Biochemist: The starting design is a nanobody against a cytoplasmic protein from Oceanospirillum.

Target sequence: MIAVPYQELSADALQGLLEDFVTRQGYDTTTVDQGLEDWVLQVKQQLIKGLLVIVFDPVTQSVTVLTQSEYSKRLQNAGH

Starting nanobody: QVQLVESGGALVQPGGSLRLSCAASGFTVSKSYMRWYRQAPGKEREWVAGITRSYGFKSYEDSVKGRFTISRDDARNTVYLQMNSLKPEDTAVYYCAKFDLDRHGYVSIYWGQGTQVTVSS

Modelled complex:
């Protein structure tokens, strides 16, 4: 797994990633608007604070967003 | 008019492979958020994989990661789901979906008709 600094993404690429991330679990065609821009902004703030990490998996060529604690746990590969 | 037509579902044995196709019309797949969902009998529809607009970042649900691959062919305006190492728990109707976000944050989803995948010993 490779951490991707959020600053290395263009503004449009980052926006597309974060919109996909926050909307993955569900949708509501009539009521999401009050939260979506706020949710994306909150995720951006957590990235800036280092509480969230963008991670690239070169094996699957996929991108995900993890909390810093999730990322640290995966790096340790607690394999027990 | 937005239209999504899935194909490629079949009956296969555990460990087998399938490639699902989602032929799109009425919009450009590379400018949209494209996703695969699946619904097993008696269960809620669940997200499987996604590819973002433009840059095409890929993401997967944990249980399919490393086995399934989402891709798109911009020239054919088609999205694919390559499914390898299939398990009986992968049995479901698979749906292609287009997600739209407007400037106000409203989410609209357009669904295909679905294609049945059955993994049976």
């Amino acid at each position: 797994m490779i951490a991707v600094p959020y600053q290395e993404l263009s503004a449009d690429a980052l926006q597309g990633l974060l919109e996909d991330f926050v909307t993955r679990q569900g949708y509501d065609t009539t009521t999401v608007d009050q939260g979506l821009e706020d949710w994306v902004l909150q995720v951006k703030q957590q990235l800036i604070k280092g509480l969230l990490v963008i991670v690239f998996d070169p094996v699957t060529q996929s991108v995900t967003v993890l909390t810093q604690s999730e990322y640290s746990k995966r790096l340790q590969n607690a394999g027990h | 008019q937005v239209q999504l037509v899935e194909s490629g579902g079949a009956l296969v044995q555990p460990g087998g492979s399938l490639r699902l196709s989602c032929a799109a019309s009425g919009f450009t797949v590379s400018k949209s958020y494209m996703r695969w969902y699946r619904q097993a009998p008696g269960k809620e529809r669940e997200w499987v994989a996604g590819i973002t607009r433009s840059y095409g970042f890929k993401s997967y649900e944990d249980s399919v990661k490393g086995r399934f691959t989402i891709s798109r062919d911009d020239a054919r305006n088609t999205v694919y789901l390559q499914m390898n190492s299939l398990k009986p728990e992968d049995t479901a109707v698979y749906y292609c979906a287009k997600f739209d976000l407007d400037r106000h944050g409203y989410v609209s989803i357009y669904w295909g008709q679905g294609t049945q995948v059955t993994v049976s010993s």

With each chain numbered sequentially, rather than by an antibody scheme, how does the binder sit?

Structural biologist: The structures and binding effects here are all computed, not measured. In the binder's CDR1, Tyr33 and Arg35 face the target helix carrying Glu19, Asp20 and Thr23. In CDR2, Arg53 pairs with target Asp12, Phe57 lies against target Leu9, Ala13, Leu17 and Val63, and the Lys58 backbone hydrogen-bonds to that of Val63. From CDR3, Leu101 meets target Glu19 and Leu36, and Tyr106 meets target Asp33. Framework Trp47 rests on target Arg24.

Biochemist: The first step swaps binder arginine 35 to leucine. What happens?

Structural biologist: It is predicted to impair binding. Arginine forms a salt bridge with target Asp20 and hydrogen-bonds to both the Asp20 backbone and target Thr23. A leucine side chain can make none of those bonds, which may be why the variant cannot be placed reliably. The starting design remains the incumbent, our best so far.

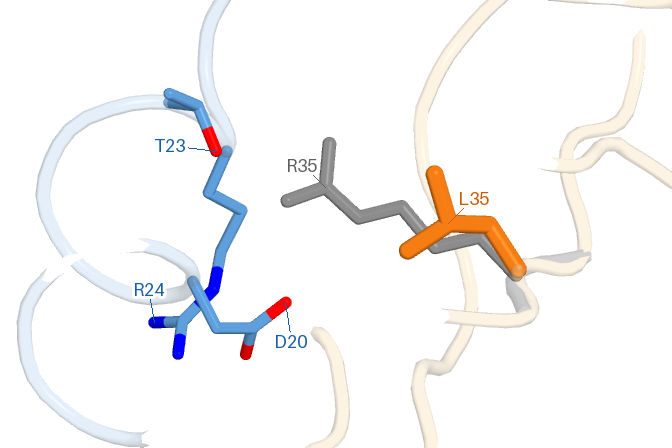
Binder arginine 35 (gray) to leucine (orange), overlaid on the earlier pose, with target Asp20, Thr23 and Arg24 (blue). Dashes in these pictures mark polar contacts in a single prediction; the discussion ignores those that don't recur across predictions.

Biochemist: What about phenylalanine 99 to serine, in CDR3?

Structural biologist: Predicted affinity is about the same. The ring only grazes target Thr23, so there seems little to lose. Serine makes no lasting contact, while binder Tyr55 picks up target Asp12. The swap is not kept.

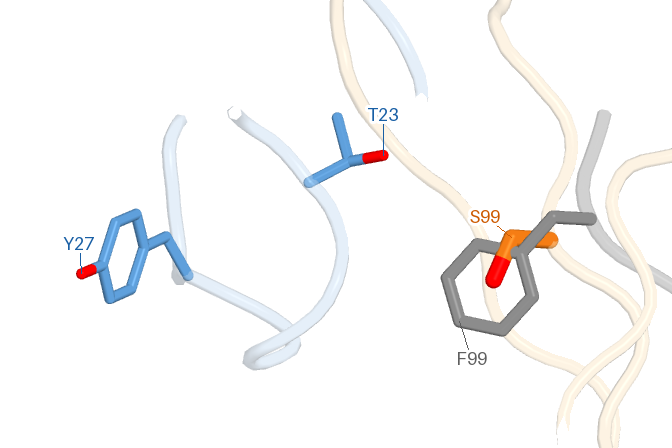
Binder phenylalanine 99 to serine, with target Thr23 and Tyr27.

Biochemist: And arginine 53 to tyrosine, in CDR2?

Structural biologist: That is a large predicted loss. Arginine offers a positive charge to target Asp12, and a neutral ring cannot replace that salt bridge. This is a plausible cause, though the variant's position on the target is uncertain.

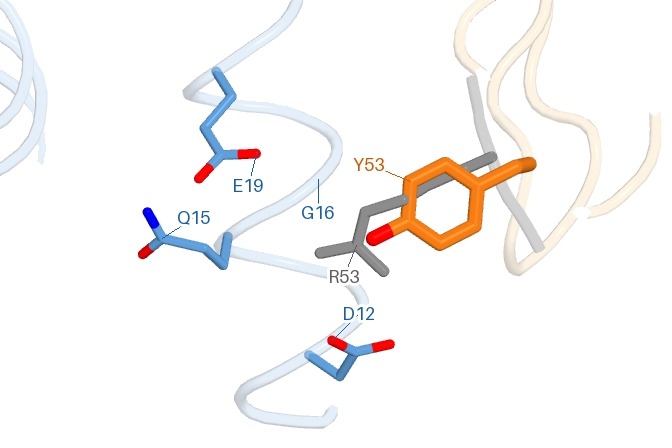
Binder arginine 53 to tyrosine, overlaid on the earlier pose, with target Asp12, Gln15, Gly16 and Glu19.

Biochemist: How does tyrosine 33 to proline fare in CDR1?

Structural biologist: Predicted affinity decreases. Tyrosine covers target Gly16, Glu19 and Asp20 and hydrogen-bonds to Glu19. Proline lacks the hydroxyl and constrains the backbone. Either could matter, but there is no dependable structure to distinguish them.

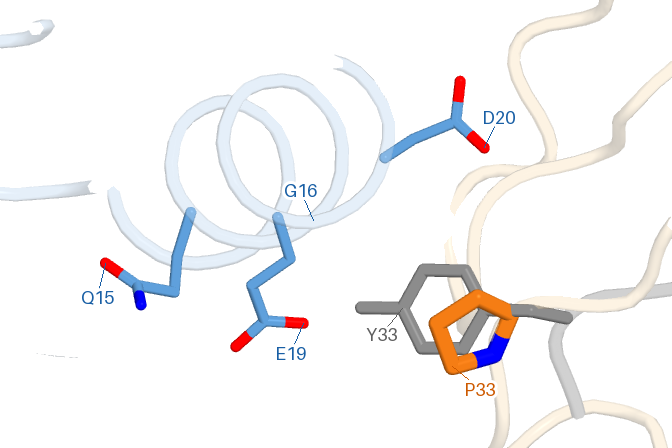
Binder tyrosine 33 to proline, with target Gln15, Gly16, Glu19 and Asp20.

Biochemist: Next come two binder swaps together, arginine 35 to tyrosine and valine 107 to tryptophan.

Structural biologist: The pair is predicted to impair binding severely, and no convincing arrangement emerges. It removes arginine's bonds to target Asp20 and Thr23, and puts a bulky ring in CDR3 where valine only brushes target Thr23, Thr29 and Val32. Lost charge and crowding are both possible, and I cannot apportion the blame.

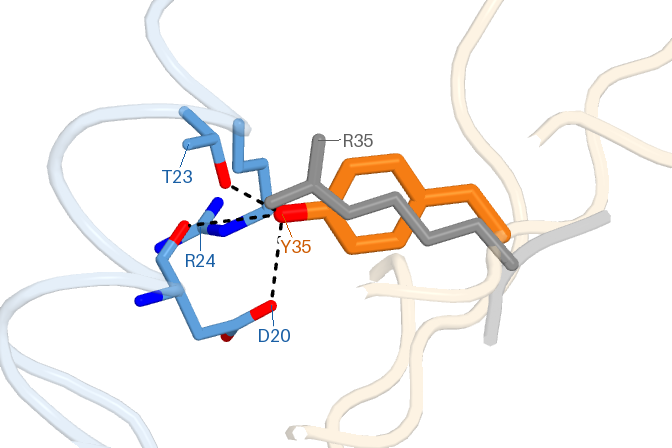
Binder arginine 35 to tyrosine, with target Asp20, Thr23 and Arg24.

Biochemist: What does binder arginine 53 to proline do?

Structural biologist: It gives a predicted loss, with the binding geometry unresolved. Proline and tyrosine differ greatly in shape, yet neither can form a salt bridge with target Asp12, which suggests that the missing charge matters. The starting design is still the incumbent.

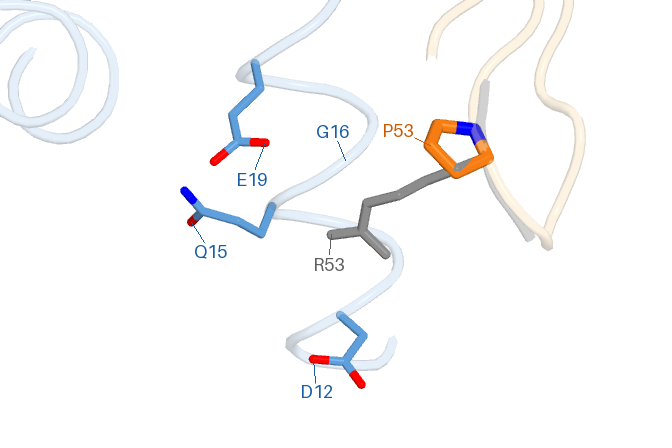
Binder arginine 53 to proline, with target Asp12, Gln15, Gly16 and Glu19.

Biochemist: Now CDR3 takes leucine 101 to valine and valine 107 to alanine.

Structural biologist: Together they are predicted to improve binding. Val101 keeps leucine's contacts with target Glu19 and Leu36, while Ala107 settles against target Tyr27 in place of valine's glancing contacts. Binder Ser59 also gains a hydrogen bond to target Arg24. Smaller hydrophobic groups may let the loop sit more snugly, though neither swap is tested alone. Both enter the new incumbent.

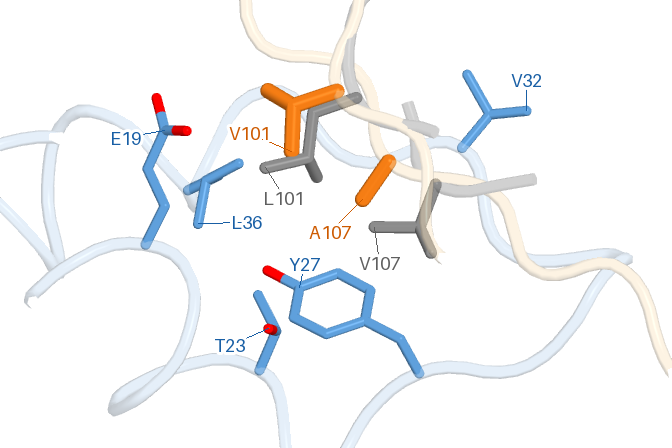
Binder leucine 101 to valine and valine 107 to alanine, with target Glu19, Thr23, Tyr27, Val32 and Leu36.

Biochemist: In the same loop, what about tyrosine 106 to glutamine?

Structural biologist: Predicted affinity decreases sharply. Tyrosine lies against target Asp33, and flexible glutamine may be a poor substitute for its broad, flat surface. The variant has no trustworthy placement, however, and that contact alone hardly explains the size of the drop.

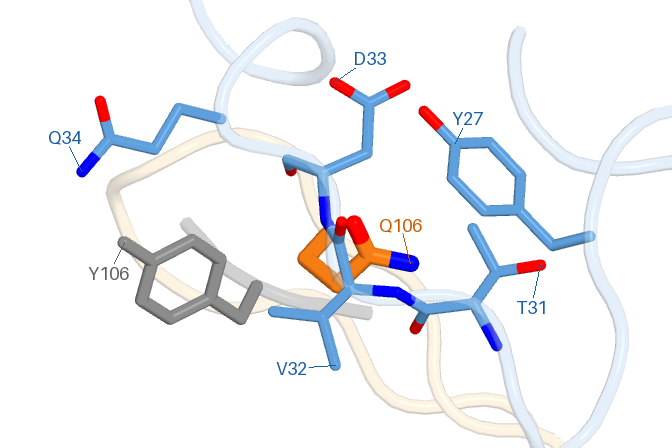
Binder tyrosine 106 to glutamine, overlaid on the earlier pose, with target Tyr27, Thr31, Val32, Asp33 and Gln34.

Biochemist: Suppose the binder takes arginine 35 to glutamate with phenylalanine 57 to methionine.

Structural biologist: The result is a large predicted loss, with no well-defined complex. Glutamate would bring a negative charge toward target Asp20, formerly arginine's partner. Methionine removes the ring lying on target Ala13, Leu17 and Val63. The other swaps at 35 also point to a need for arginine, but methionine's share is unknown.

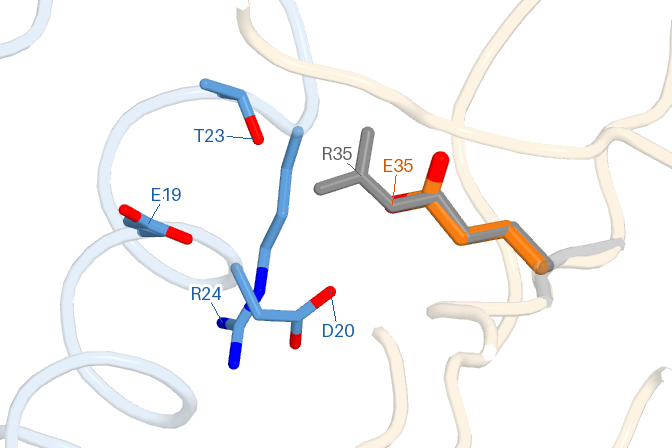
Binder arginine 35 to glutamate, overlaid on the earlier pose, with target Glu19, Asp20, Thr23 and Arg24.

Biochemist: And serine 108 to arginine, in CDR3?

Structural biologist: Predicted binding is essentially unchanged. Neither residue holds a contact with the target, so the added charge apparently finds no partner. Binder Tyr37 gains packing and a hydrogen bond at the backbone of target Gly26, without evident benefit. The incumbent keeps serine.

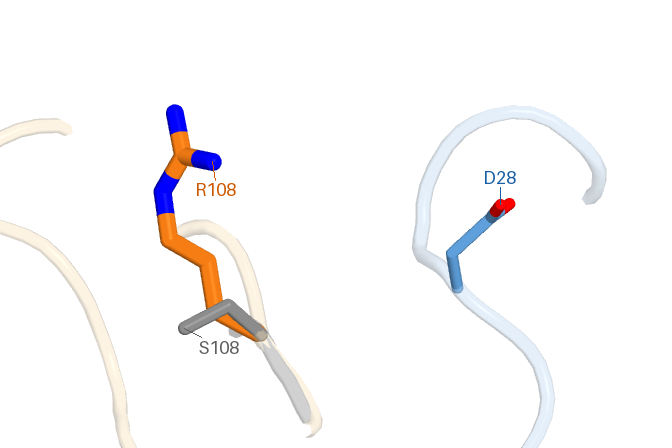
Binder serine 108 to arginine, with target Asp28.

Biochemist: What comes of binder tyrosine 33 to threonine?

Structural biologist: A predicted gain, and the swap is carried forward. Threonine still touches target Asp20 but gives up Gly16 and Glu19, including the hydrogen bond. Meanwhile binder Arg53 adds a salt bridge to target Glu19, and binder Arg35 loses its packing against target Thr23. Perhaps removing the ring frees Glu19 for a more favorable charged partner.

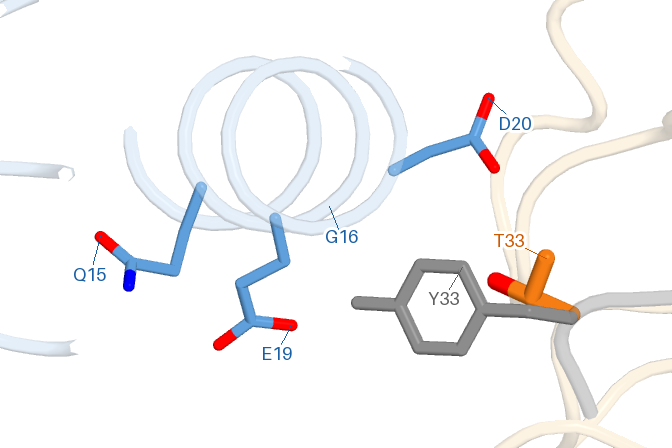
Binder tyrosine 33 to threonine, with target Gln15, Gly16, Glu19 and Asp20.

Biochemist: The next step combines arginine 53 to valine and lysine 58 to aspartate in CDR2.

Structural biologist: Predicted affinity decreases greatly, and the docking becomes uncertain. Valine cannot keep the salt bridges to target Asp12 and Glu19. Lys58 bonds to target Val63 through its backbone, which aspartate could in principle do too. That makes the lost arginine my likelier suspect, though the charge reversal at 58 may contribute.

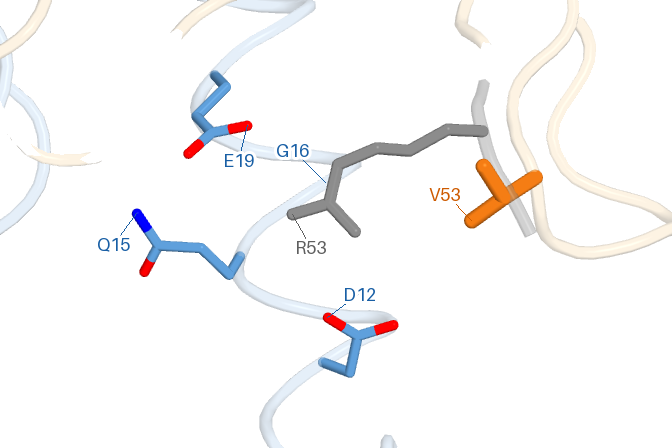
Binder arginine 53 to valine, overlaid on the earlier pose, with target Asp12, Gln15, Gly16 and Glu19.

Biochemist: How about isoleucine 109 to asparagine, in CDR3?

Structural biologist: Predicted affinity increases, making this the incumbent. Isoleucine rests on target Thr29, whereas asparagine only skims target Tyr27, so its own contacts do not explain the gain. Framework Tyr37 now hydrogen-bonds to the backbone of target Arg24, suggesting an indirect benefit from how the binder settles.

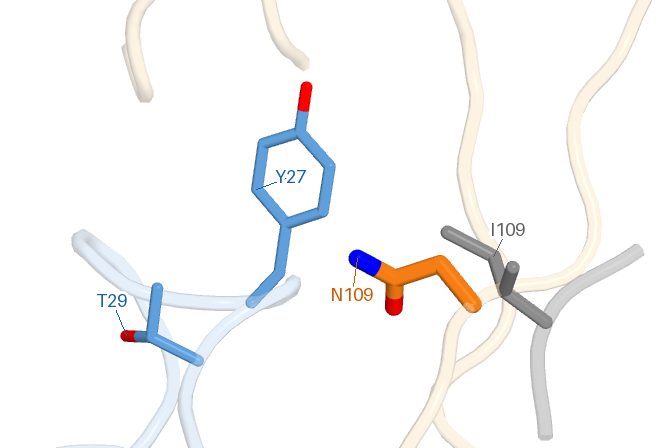
Binder isoleucine 109 to asparagine, with target Tyr27 and Thr29.

Biochemist: Back in CDR1, what does threonine 33 to isoleucine do?

Structural biologist: It is predicted to impair binding greatly. Isoleucine keeps target Asp20 and adds Glu19, and binder Arg35 regains its packing against target Thr23, so lost contact is not the explanation. A purely hydrocarbon side chain may shield those two carboxylates from water without offering a hydrogen bond in return.

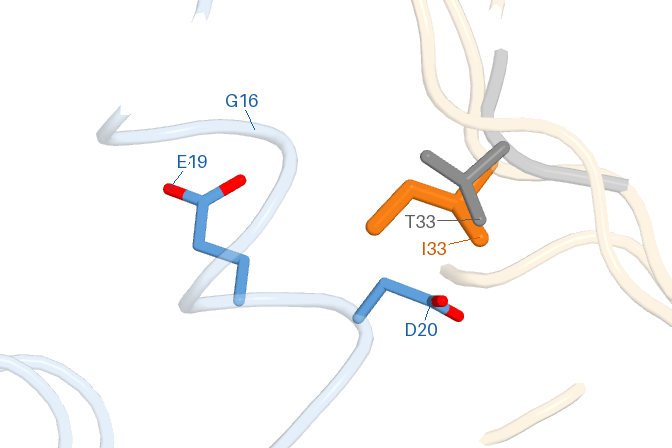
Binder threonine 33 to isoleucine, with target Gly16, Glu19 and Asp20.

Biochemist: And binder threonine 33 to histidine, together with phenylalanine 99 to isoleucine?

Structural biologist: There is little predicted change, so the incumbent stands. Histidine reaches target Gly16 and Glu19 as well as Asp20, and hydrogen-bonds to Glu19. Ile99 scarcely reaches target Thr23, which Phe99 by now packs against. Binder Arg35 regains packing there, but binder Tyr37 and Ser59 lose their hydrogen bonds to target Arg24. These effects may cancel, and neither swap can be judged separately.

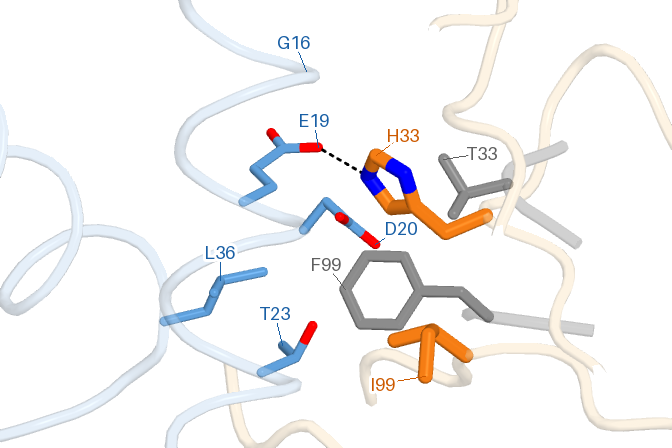
Binder threonine 33 to histidine and phenylalanine 99 to isoleucine, with target Gly16, Glu19, Asp20, Thr23 and Leu36.

Biochemist: What about binder arginine 53 to asparagine with valine 101 to phenylalanine?

Structural biologist: That brings a large predicted loss. Asn53 has no stable partner where arginine bridges target Asp12 and Glu19. Phe101 retains target Leu36 and adds Glu19. Elsewhere, binder Arg35, Tyr55 and Tyr106 gain contacts, while binder Phe57 loses target Leu9. The missing salt bridges fit the other results at 53, but the larger ring at 101 could also hurt.

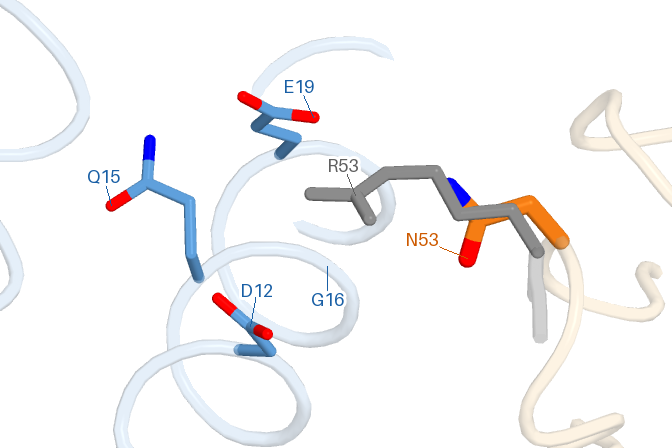
Binder arginine 53 to asparagine, with target Asp12, Gln15, Gly16 and Glu19.

Biochemist: Which design comes out best overall?

Structural biologist: The incumbent carrying tyrosine 33 to threonine, leucine 101 to valine, valine 107 to alanine and isoleucine 109 to asparagine. It shows a large predicted gain over the start, with a confidently modelled interface.

Final nanobody: QVQLVESGGALVQPGGSLRLSCAASGFTVSKSTMRWYRQAPGKEREWVAGITRSYGFKSYEDSVKGRFTISRDDARNTVYLQMNSLKPEDTAVYYCAKFDVDRHGYASNYWGQGTQVTVSS

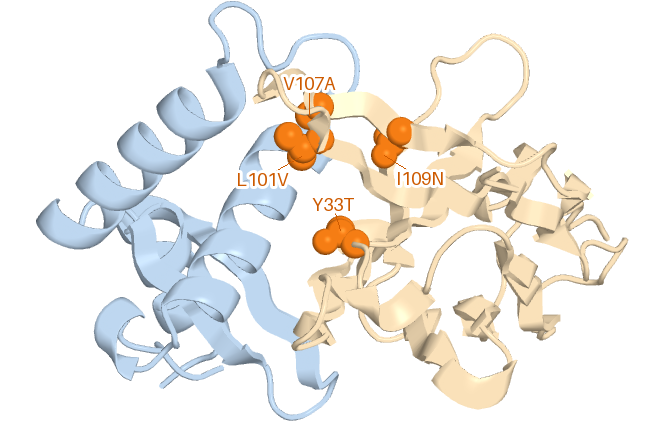
The whole final complex, with the target pale blue, the binder pale orange and side chains that differ from the start as orange spheres.

Biochemist: So what does this target want from a binder?

Structural biologist: The predictions favor positive charge placed against its acidic helix: binder Arg35 at target Asp20, and binder Arg53 at target Asp12 and Glu19. Every variant replacing either shows a predicted loss, whereas an unpartnered arginine at 108 adds nothing evident. They also favor aromatic tyrosine over glutamine at binder position 106. The best design retains binder Phe57 on the hydrophobic patch and the backbone bond from binder Lys58 to target Val63, though neither position is tested alone.

At binder position 33, they favor small, polar threonine, with histidine tolerated in a paired swap. In CDR3, they favor compact Val101 and Ala107 together, plus polar Asn109. They argue against proline or isoleucine at 33, against giving up either arginine, and against assuming that more contact means a better design.